# A minibinder for a bacterial CHAD domain

A tryptophan stands out on one helix of this bacterial CHAD domain-containing protein, with small nonpolar residues on one side and charged ones on the other. The binder is a 79-residue miniprotein of two helices joined by a loop. All structures and binding outcomes here are model predictions, not experimental findings.

Target: MGARARPCGSRPARPSSRCGHRPYAGGVGAVSQPPDAALAEWARELVERRLDDFELRRAAALERPHDVEALHDVRTRARRLRAALEDLRELVPEAEGWLRILKQLGRHTGAARDNDVLLARVEVYLRAARGTAHARLERIARRLRSRRRRLGERASEAIAQCVLAHDWGAA

Starting binder: SEEEEKEAEIAELAEEANEVAEELFALKEEFREYEAENMDNTDGEKDKEIEKEARRQFADIRKAHREIQKIERQIREIQ

Computed backbone of the complex, before any changes:
Amino acid sequence: MGARARPCGSRPARPSSRCGHRPYAGGVGAVSQPPDAALAEWARELVERRLDDFELRRAAALERPHDVEALHDVRTRARRLRAALEDLRELVPEAEGWLRILKQLGRHTGAARDNDVLLARVEVYLRAARGTAHARLERIARRLRSRRRRLGERASEAIAQCVLAHDWGAA
Amino acid sequence: SEEEEKEAEIAELAEEANEVAEELFALKEEFREYEAENMDNTDGEKDKEIEKEARRQFADIRKAHREIQKIERQIREIQ
Repeated sequence: MGARARPCGSRPARPSSRCGHRPYAGGVGAVSQPPDAALAEWARELVERRLDDFELRRAAALERPHDVEALHDVRTRARRLRAALEDLRELVPEAEGWLRILKQLGRHTGAARDNDVLLARVEVYLRAARGTAHARLERIARRLRSRRRRLGERASEAIAQCVLAHDWGAA
Repeated sequence: SEEEEKEAEIAELAEEANEVAEELFALKEEFREYEAENMDNTDGEKDKEIEKEARRQFADIRKAHREIQKIERQIREIQ
């Protein structure tokens, strides 16, 4: 069951015992916590999970620079991290700097990904092709494979340069 | 007295903030469940749908947070 569309306030809150949360206490008990501190902490935790996933995929892509899946995976996780940062930027101090760096990653890995998608399509056609059509598709595939090496080196450079600095690991 | 009226108004606003905080906690838990269900997806078309829903849930969470901020400002105005 997928998540339903939820207008603000239309879904009943879970019982407080099931939610396991503390009541808001802006003027009682839990003093000193700004009203948005819990939300900022939640946003940081969400972003941290997406960062960890991105860094795992970044490391894999650096170890396997010609692996189609590794490049696709790091790009997918970069997009997901960007989406969270764009929506939560007011709550995450690093967001603006990281968005600029992630945008550069996208710019400098896109050609390699486009080449991978096209080559995969050509190889499907090659399995069915005969005669002159096969020879043409084989020439196209060879050009794409050759170009991929250069594009892959450029992509690996961009992946290596995508350093998202933070001090979260000290905790 | 005027002080008693202010204290009652603040208490009422604090209770309202608690209700929104319960909603906010539930929304966060719902998002964690959604995230766990979909974290490992690699299908590009499905990924677009997953991210669209995630962004909708982000918006709901931010809205609840802004409602709490509004109530907190109202309390500060009375104090």

The tryptophan is target W42. Each mutant is built on and compared with the template, the best binder so far.

## Helix 2

The first mutation is I68L, where the binder's isoleucine grazes target P35. The mutant is predicted to be as effective a binder as the template, which stays. In a shifted pose, the leucine brushes target Y24 and binder H65 meets target P35. So peripheral a contact probably matters little.

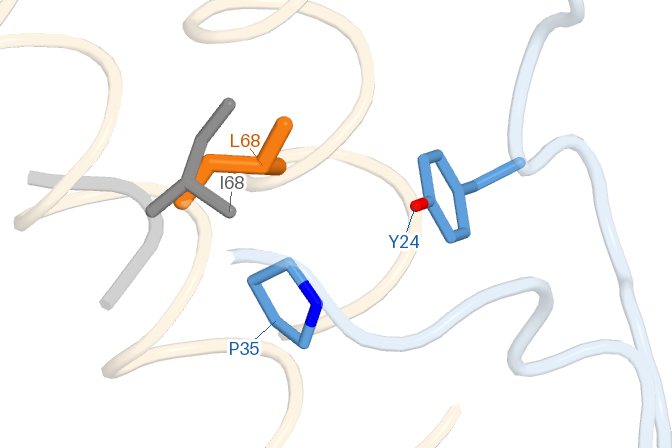
I68L near target Y24 and P35, with the old side chain gray, the new one orange and target residues blue. In every panel, a dashed line is a polar contact in that particular model; the text follows the consensus of the predictions, so the two can differ.

E51F and I61L come together. Binder E51 forms a salt bridge with target R50 and rests against target A83, while binder I61 lies on target W42. Predicted affinity falls, and both are dropped. No reliable pose emerges, so the cause could be the lost charge pair, a poorer fit against the tryptophan, or both.

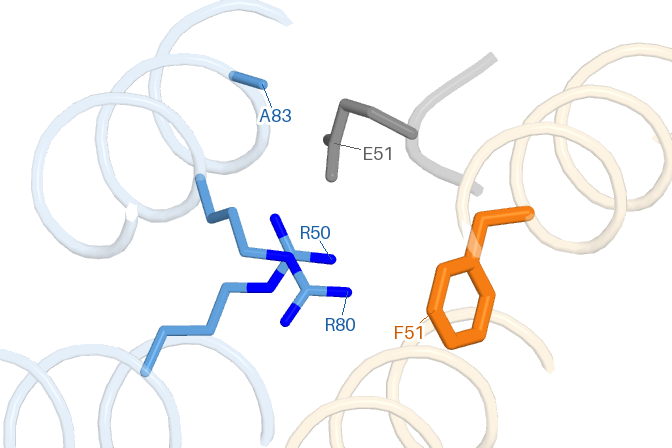
E51F overlaid on the template's pose, with target R50, R80 and A83.

## Helix 1 and the target's central helix

E35Q removes the charge that pairs with target R49, and E53V changes a residue with no stable target contact. The modelled verdict is worse binding, so the template stands. The mutant cannot be placed with confidence. Losing the salt bridge is a plausible cause, though the valine may contribute.

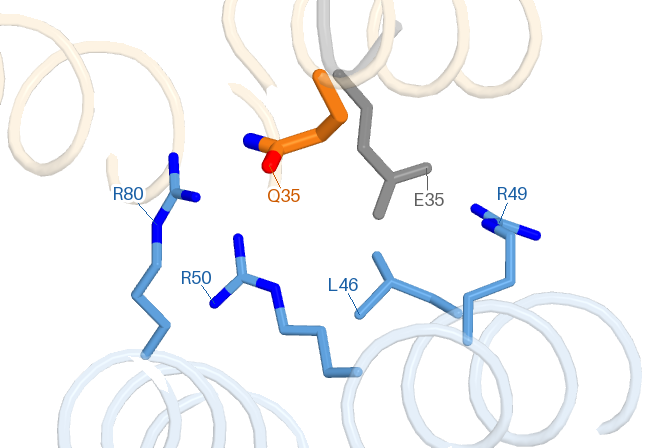
E35Q overlaid on the template's pose, with target L46, R49, R50 and R80.

E35N alters the same salt-bridging glutamate, alongside E30Y at a position with no lasting contact. This mutant is a weaker predicted binder and is discarded. Its pose is also uncertain. Both neutral amides now accompany a loss, suggesting that the acid matters, but neither is tested alone.

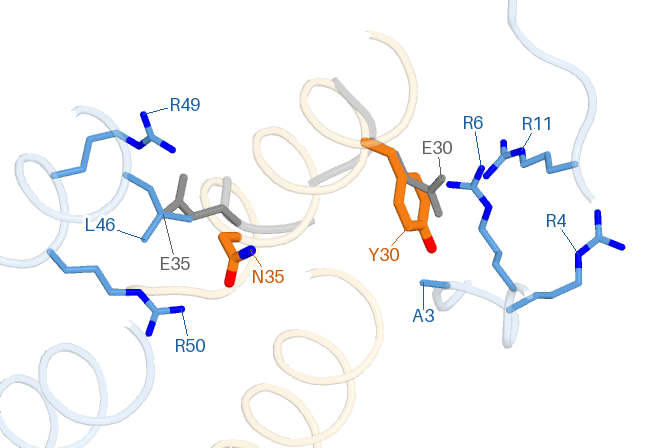
E30Y and E35N overlaid on the template's pose, with target residues including L46, R49 and R50.

K28L replaces a lysine that lies against target W42. Predicted affinity improves greatly, and this mutant becomes the template. The leucine nestles against target A38, L39 and W42, probably covering this nonpolar patch without the cost of burying a charge. As the pose shifts, binder F25 reaches target A38. Binder R32 leaves the like-charged target R49 to meet W42 and pair with E45, while binder E35 loses its bridge to R49.

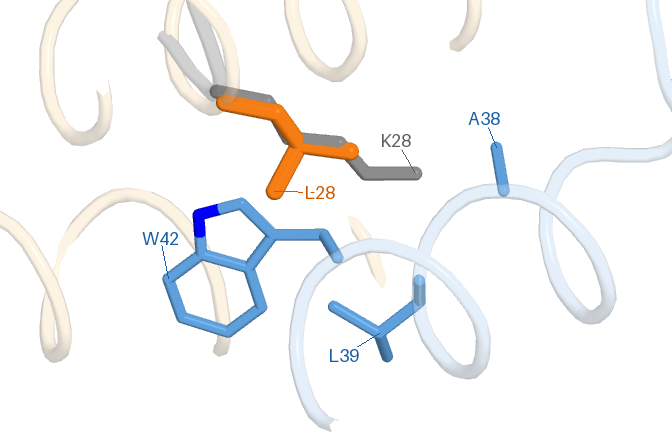
K28L with target A38, L39 and W42, the old binder overlaid on the new pose.

## The margins of the interface

E23G changes a residue without a regular target partner, and R55G removes a salt bridge to target D87. Computed binding holds steady, and neither is kept. The pose moves and neither glycine engages the target, so that bridge appears dispensable here.

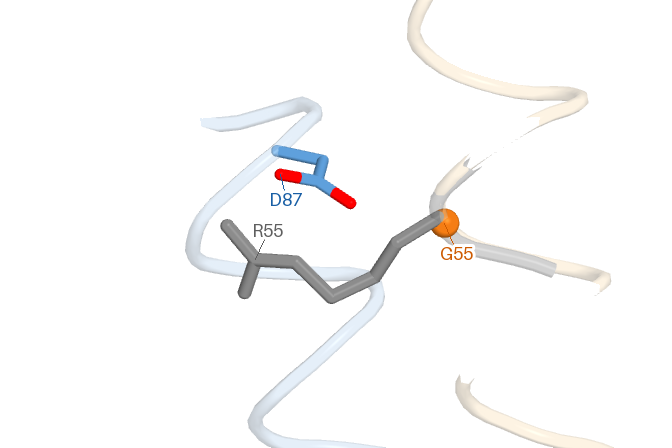
R55G beside target D87.

A14T and E37T alter helix 1 residues that make no consistent target contact. The mutant is expected to bind about as well as the template, which remains. Despite a shift in pose, neither threonine finds a partner.

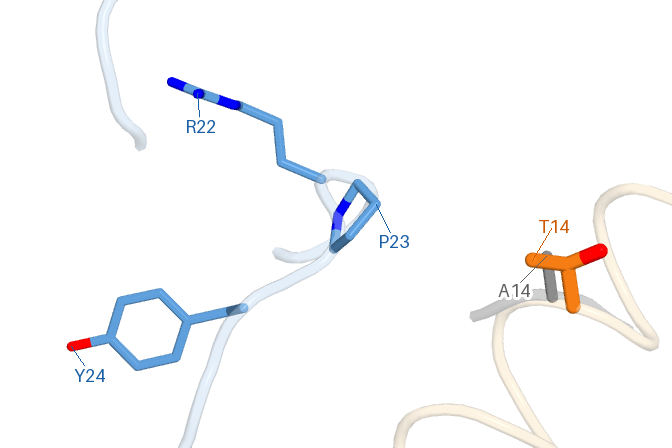
A14T near target R22, P23 and Y24.

A14E puts an acid in place of the same unengaged alanine. Predicted affinity is retained, with no change of template. The pose shifts, but the glutamate forms no lasting interaction.

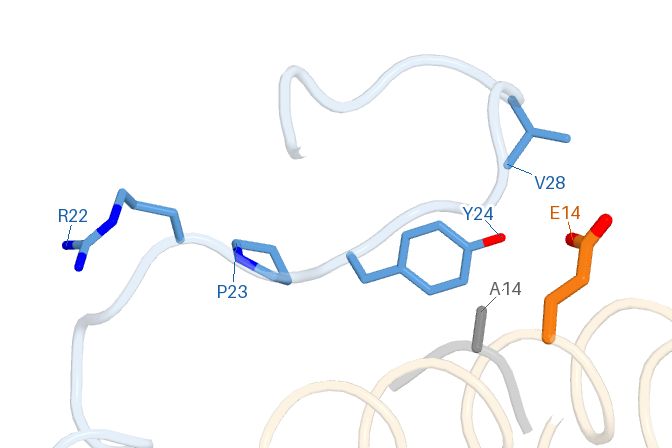
A14E near target R22, P23, Y24 and V28.

A14M is paired with E72Y, and neither original residue holds a contact in the template. Modelled binding is again level, and both are set aside. In the shifted pose, the tyrosine only skims target P35 and the methionine stays free. Binder position 14 seems to lie outside the interface.

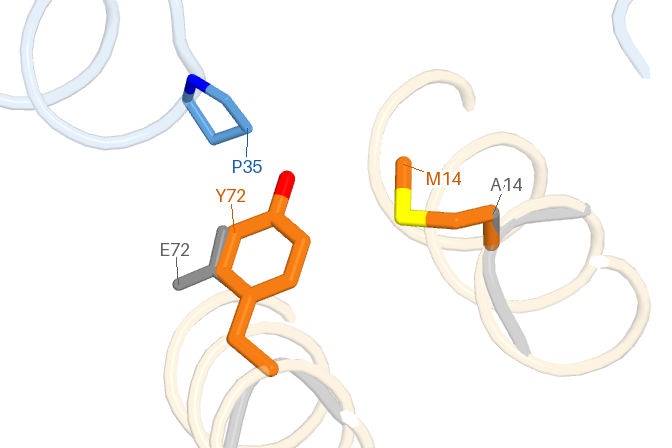
E72Y and A14M with target P35, the old binder overlaid on the new pose.

## Either side of the tryptophan

F25E and F58R replace aromatic residues with charged ones. Binder F25 touches target P35 and A38, and binder F58 touches target W42, D87 and L88. The mutant is a stronger predicted binder and becomes the template.

The pose shifts, and binder E25 lies against target V31 while hydrogen bonding to S32, including its backbone. Binder R58 keeps contact with target W42 and forms a salt bridge with D87, although it sits near the positive R50. Arginine may suit this boundary because its long stem can lie against a ring while its tip reaches an acid. Binder A21 and R62 also gain contacts with target V31 and L39, respectively, while binder L28 leaves L39 and R32 leaves W42. Neither mutation can be credited alone.

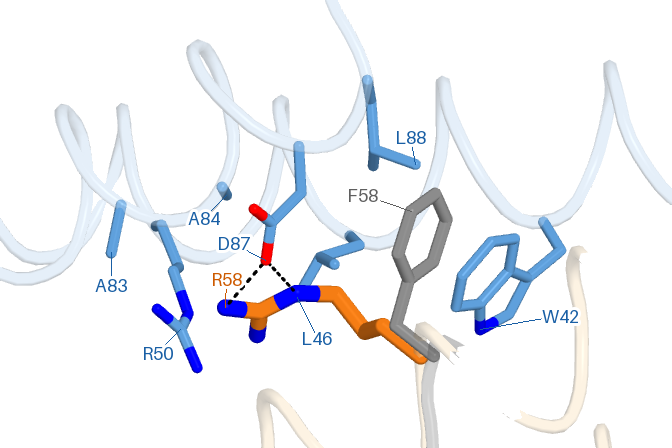
F58R among target residues including W42, R50, D87 and L88.

## The loops and their neighbors

A11I changes a residue clear of the target, and N18R changes one that lightly touches target P23, Y24 and V31. Predicted affinity is essentially unchanged, so neither carries forward. The isoleucine finds no partner, and the arginine just grazes target A25 and V31. Binder E25 trades a hydrogen bond to target S32 for one to the Q33 backbone, perhaps an even exchange.

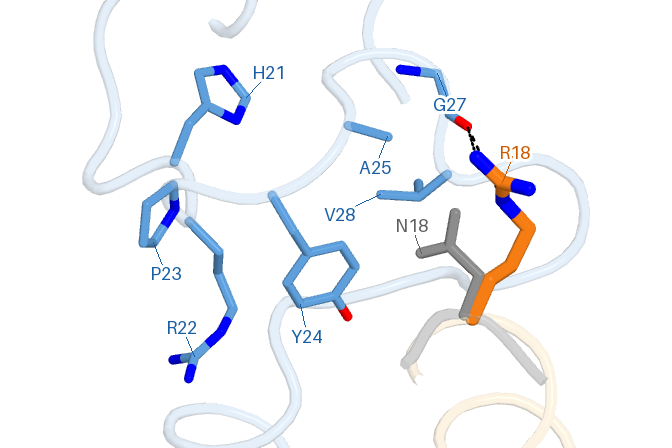
N18R beside the target loop that includes P23, Y24 and A25.

Next come E22L and T42S. Binder E22 brushes target A30 and V31, and binder T42 brushes target H72, D73 and R77. The computed verdict is steady, and the template stays. The leucine settles against target G29 and V31, the serine loses touch with R77, and binder N41 loses its backbone hydrogen bond to R77. Small gains and losses may cancel.

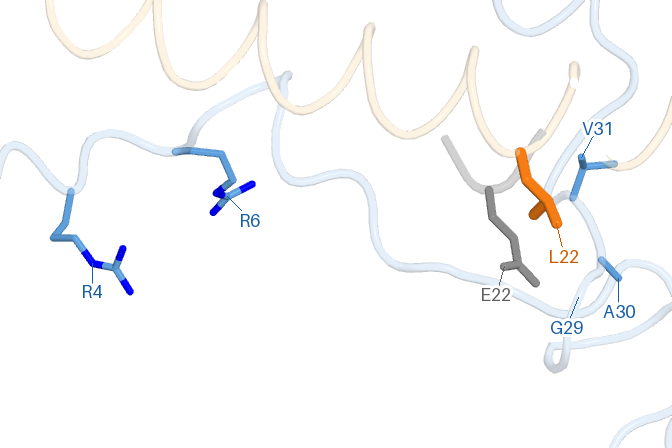
E22L near target G29, A30 and V31.

## The charged face

R62Q replaces an arginine that contacts target L39, hydrogen bonds to the D87 backbone and pairs with E90. The mutant is an equally effective predicted binder and is not adopted. Glutamine keeps only the backbone bond, and contacts elsewhere rearrange as the pose shifts. The bridge to target E90 thus seems optional.

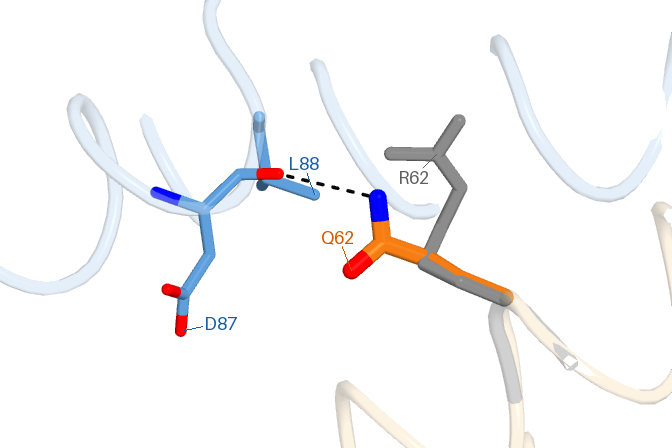
R62Q with target D87 and L88, the old binder overlaid on the new pose.

M39W enlarges a binder loop residue that lies against target R49 and hydrogen bonds through its backbone to R77 and R80. Modelled affinity is retained, as is the template. The tryptophan spreads over target R49, R50 and D53 and keeps the R80 bond. Binder positions 39 and 41 both lose their bonds to target R77, which may offset the wider coverage.

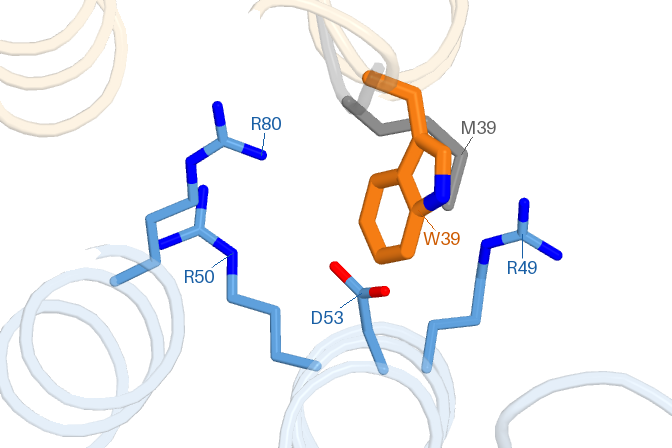
M39W with target R49, R50, D53 and R80.

E35F comes with R62K. Binder E35 now touches target L46 and pairs with R50, while binder R62 contacts target L39, D87 and E90. Predicted binding worsens sharply, and both are rejected. No trustworthy pose results. Since glutamine is tolerated at 62, replacing the acid at 35 with a bulky ring is the likelier cause, though this is not isolated.

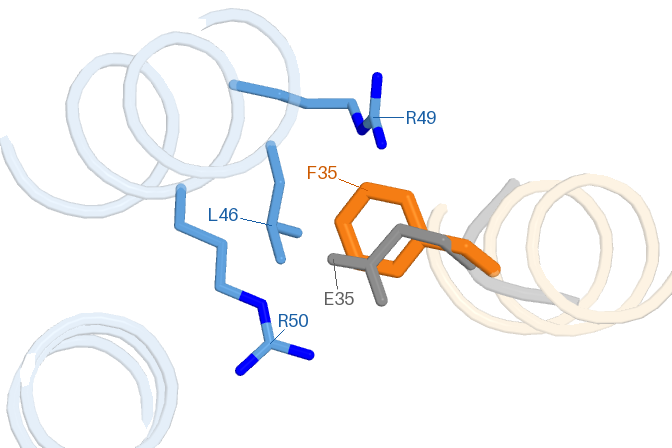
E35F overlaid on the template's pose, with target L46, R49 and R50.

R58E reverses the charge of the arginine that rests on target W42 and pairs with D87. The mutant is a weaker predicted binder and is dropped. The glutamate still touches W42 but now faces D87 with a like charge, and repulsion probably explains the loss. Binder R32, M39 and E51 also lose interactions with target E45, R80 and A83, respectively.

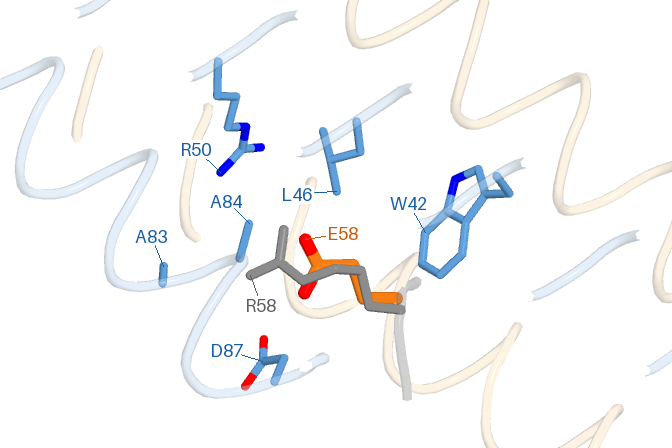
R58E among target residues including W42, R50 and D87.

## What the target wants

The best design carries K28L, F25E and F58R. It has a confidently modelled interface and is predicted to bind far better than the starting binder.

Final binder: SEEEEKEAEIAELAEEANEVAEELEALLEEFREYEAENMDNTDGEKDKEIEKEARRQRADIRKAHREIQKIERQIREIQ

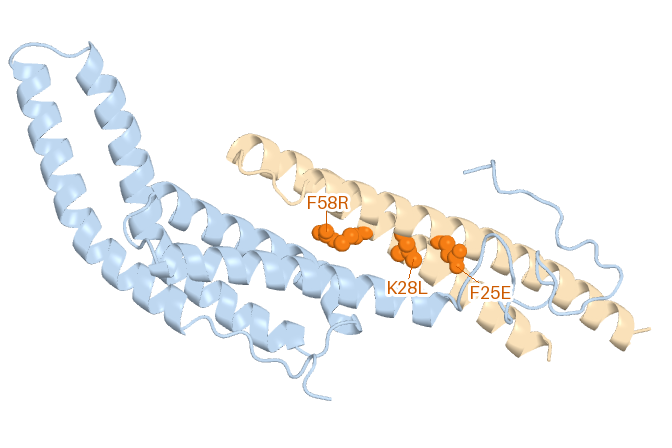
The final complex, with the target pale blue, the binder pale orange and side chains that differ from the start as orange spheres.

The predictions favor a nonpolar core around target W42, formed by binder L28, F31 and I61, with leucine at 28 the clearest single gain. Beside it, they favor arginine at 58 facing target D87 together with glutamate at 25 facing S32. Acids at binder 35 and 51 complement target R50. In the model, binder D47 and the loop backbone also hold target R80, and binder R32 pairs with target E45.

The predictions argue against lysine at 28, an acid at 58 and, less certainly, removing the acids at 35 or 51. The substitutions tried at peripheral binder positions such as 14, 18, 68 and 72 bring no clear predicted benefit.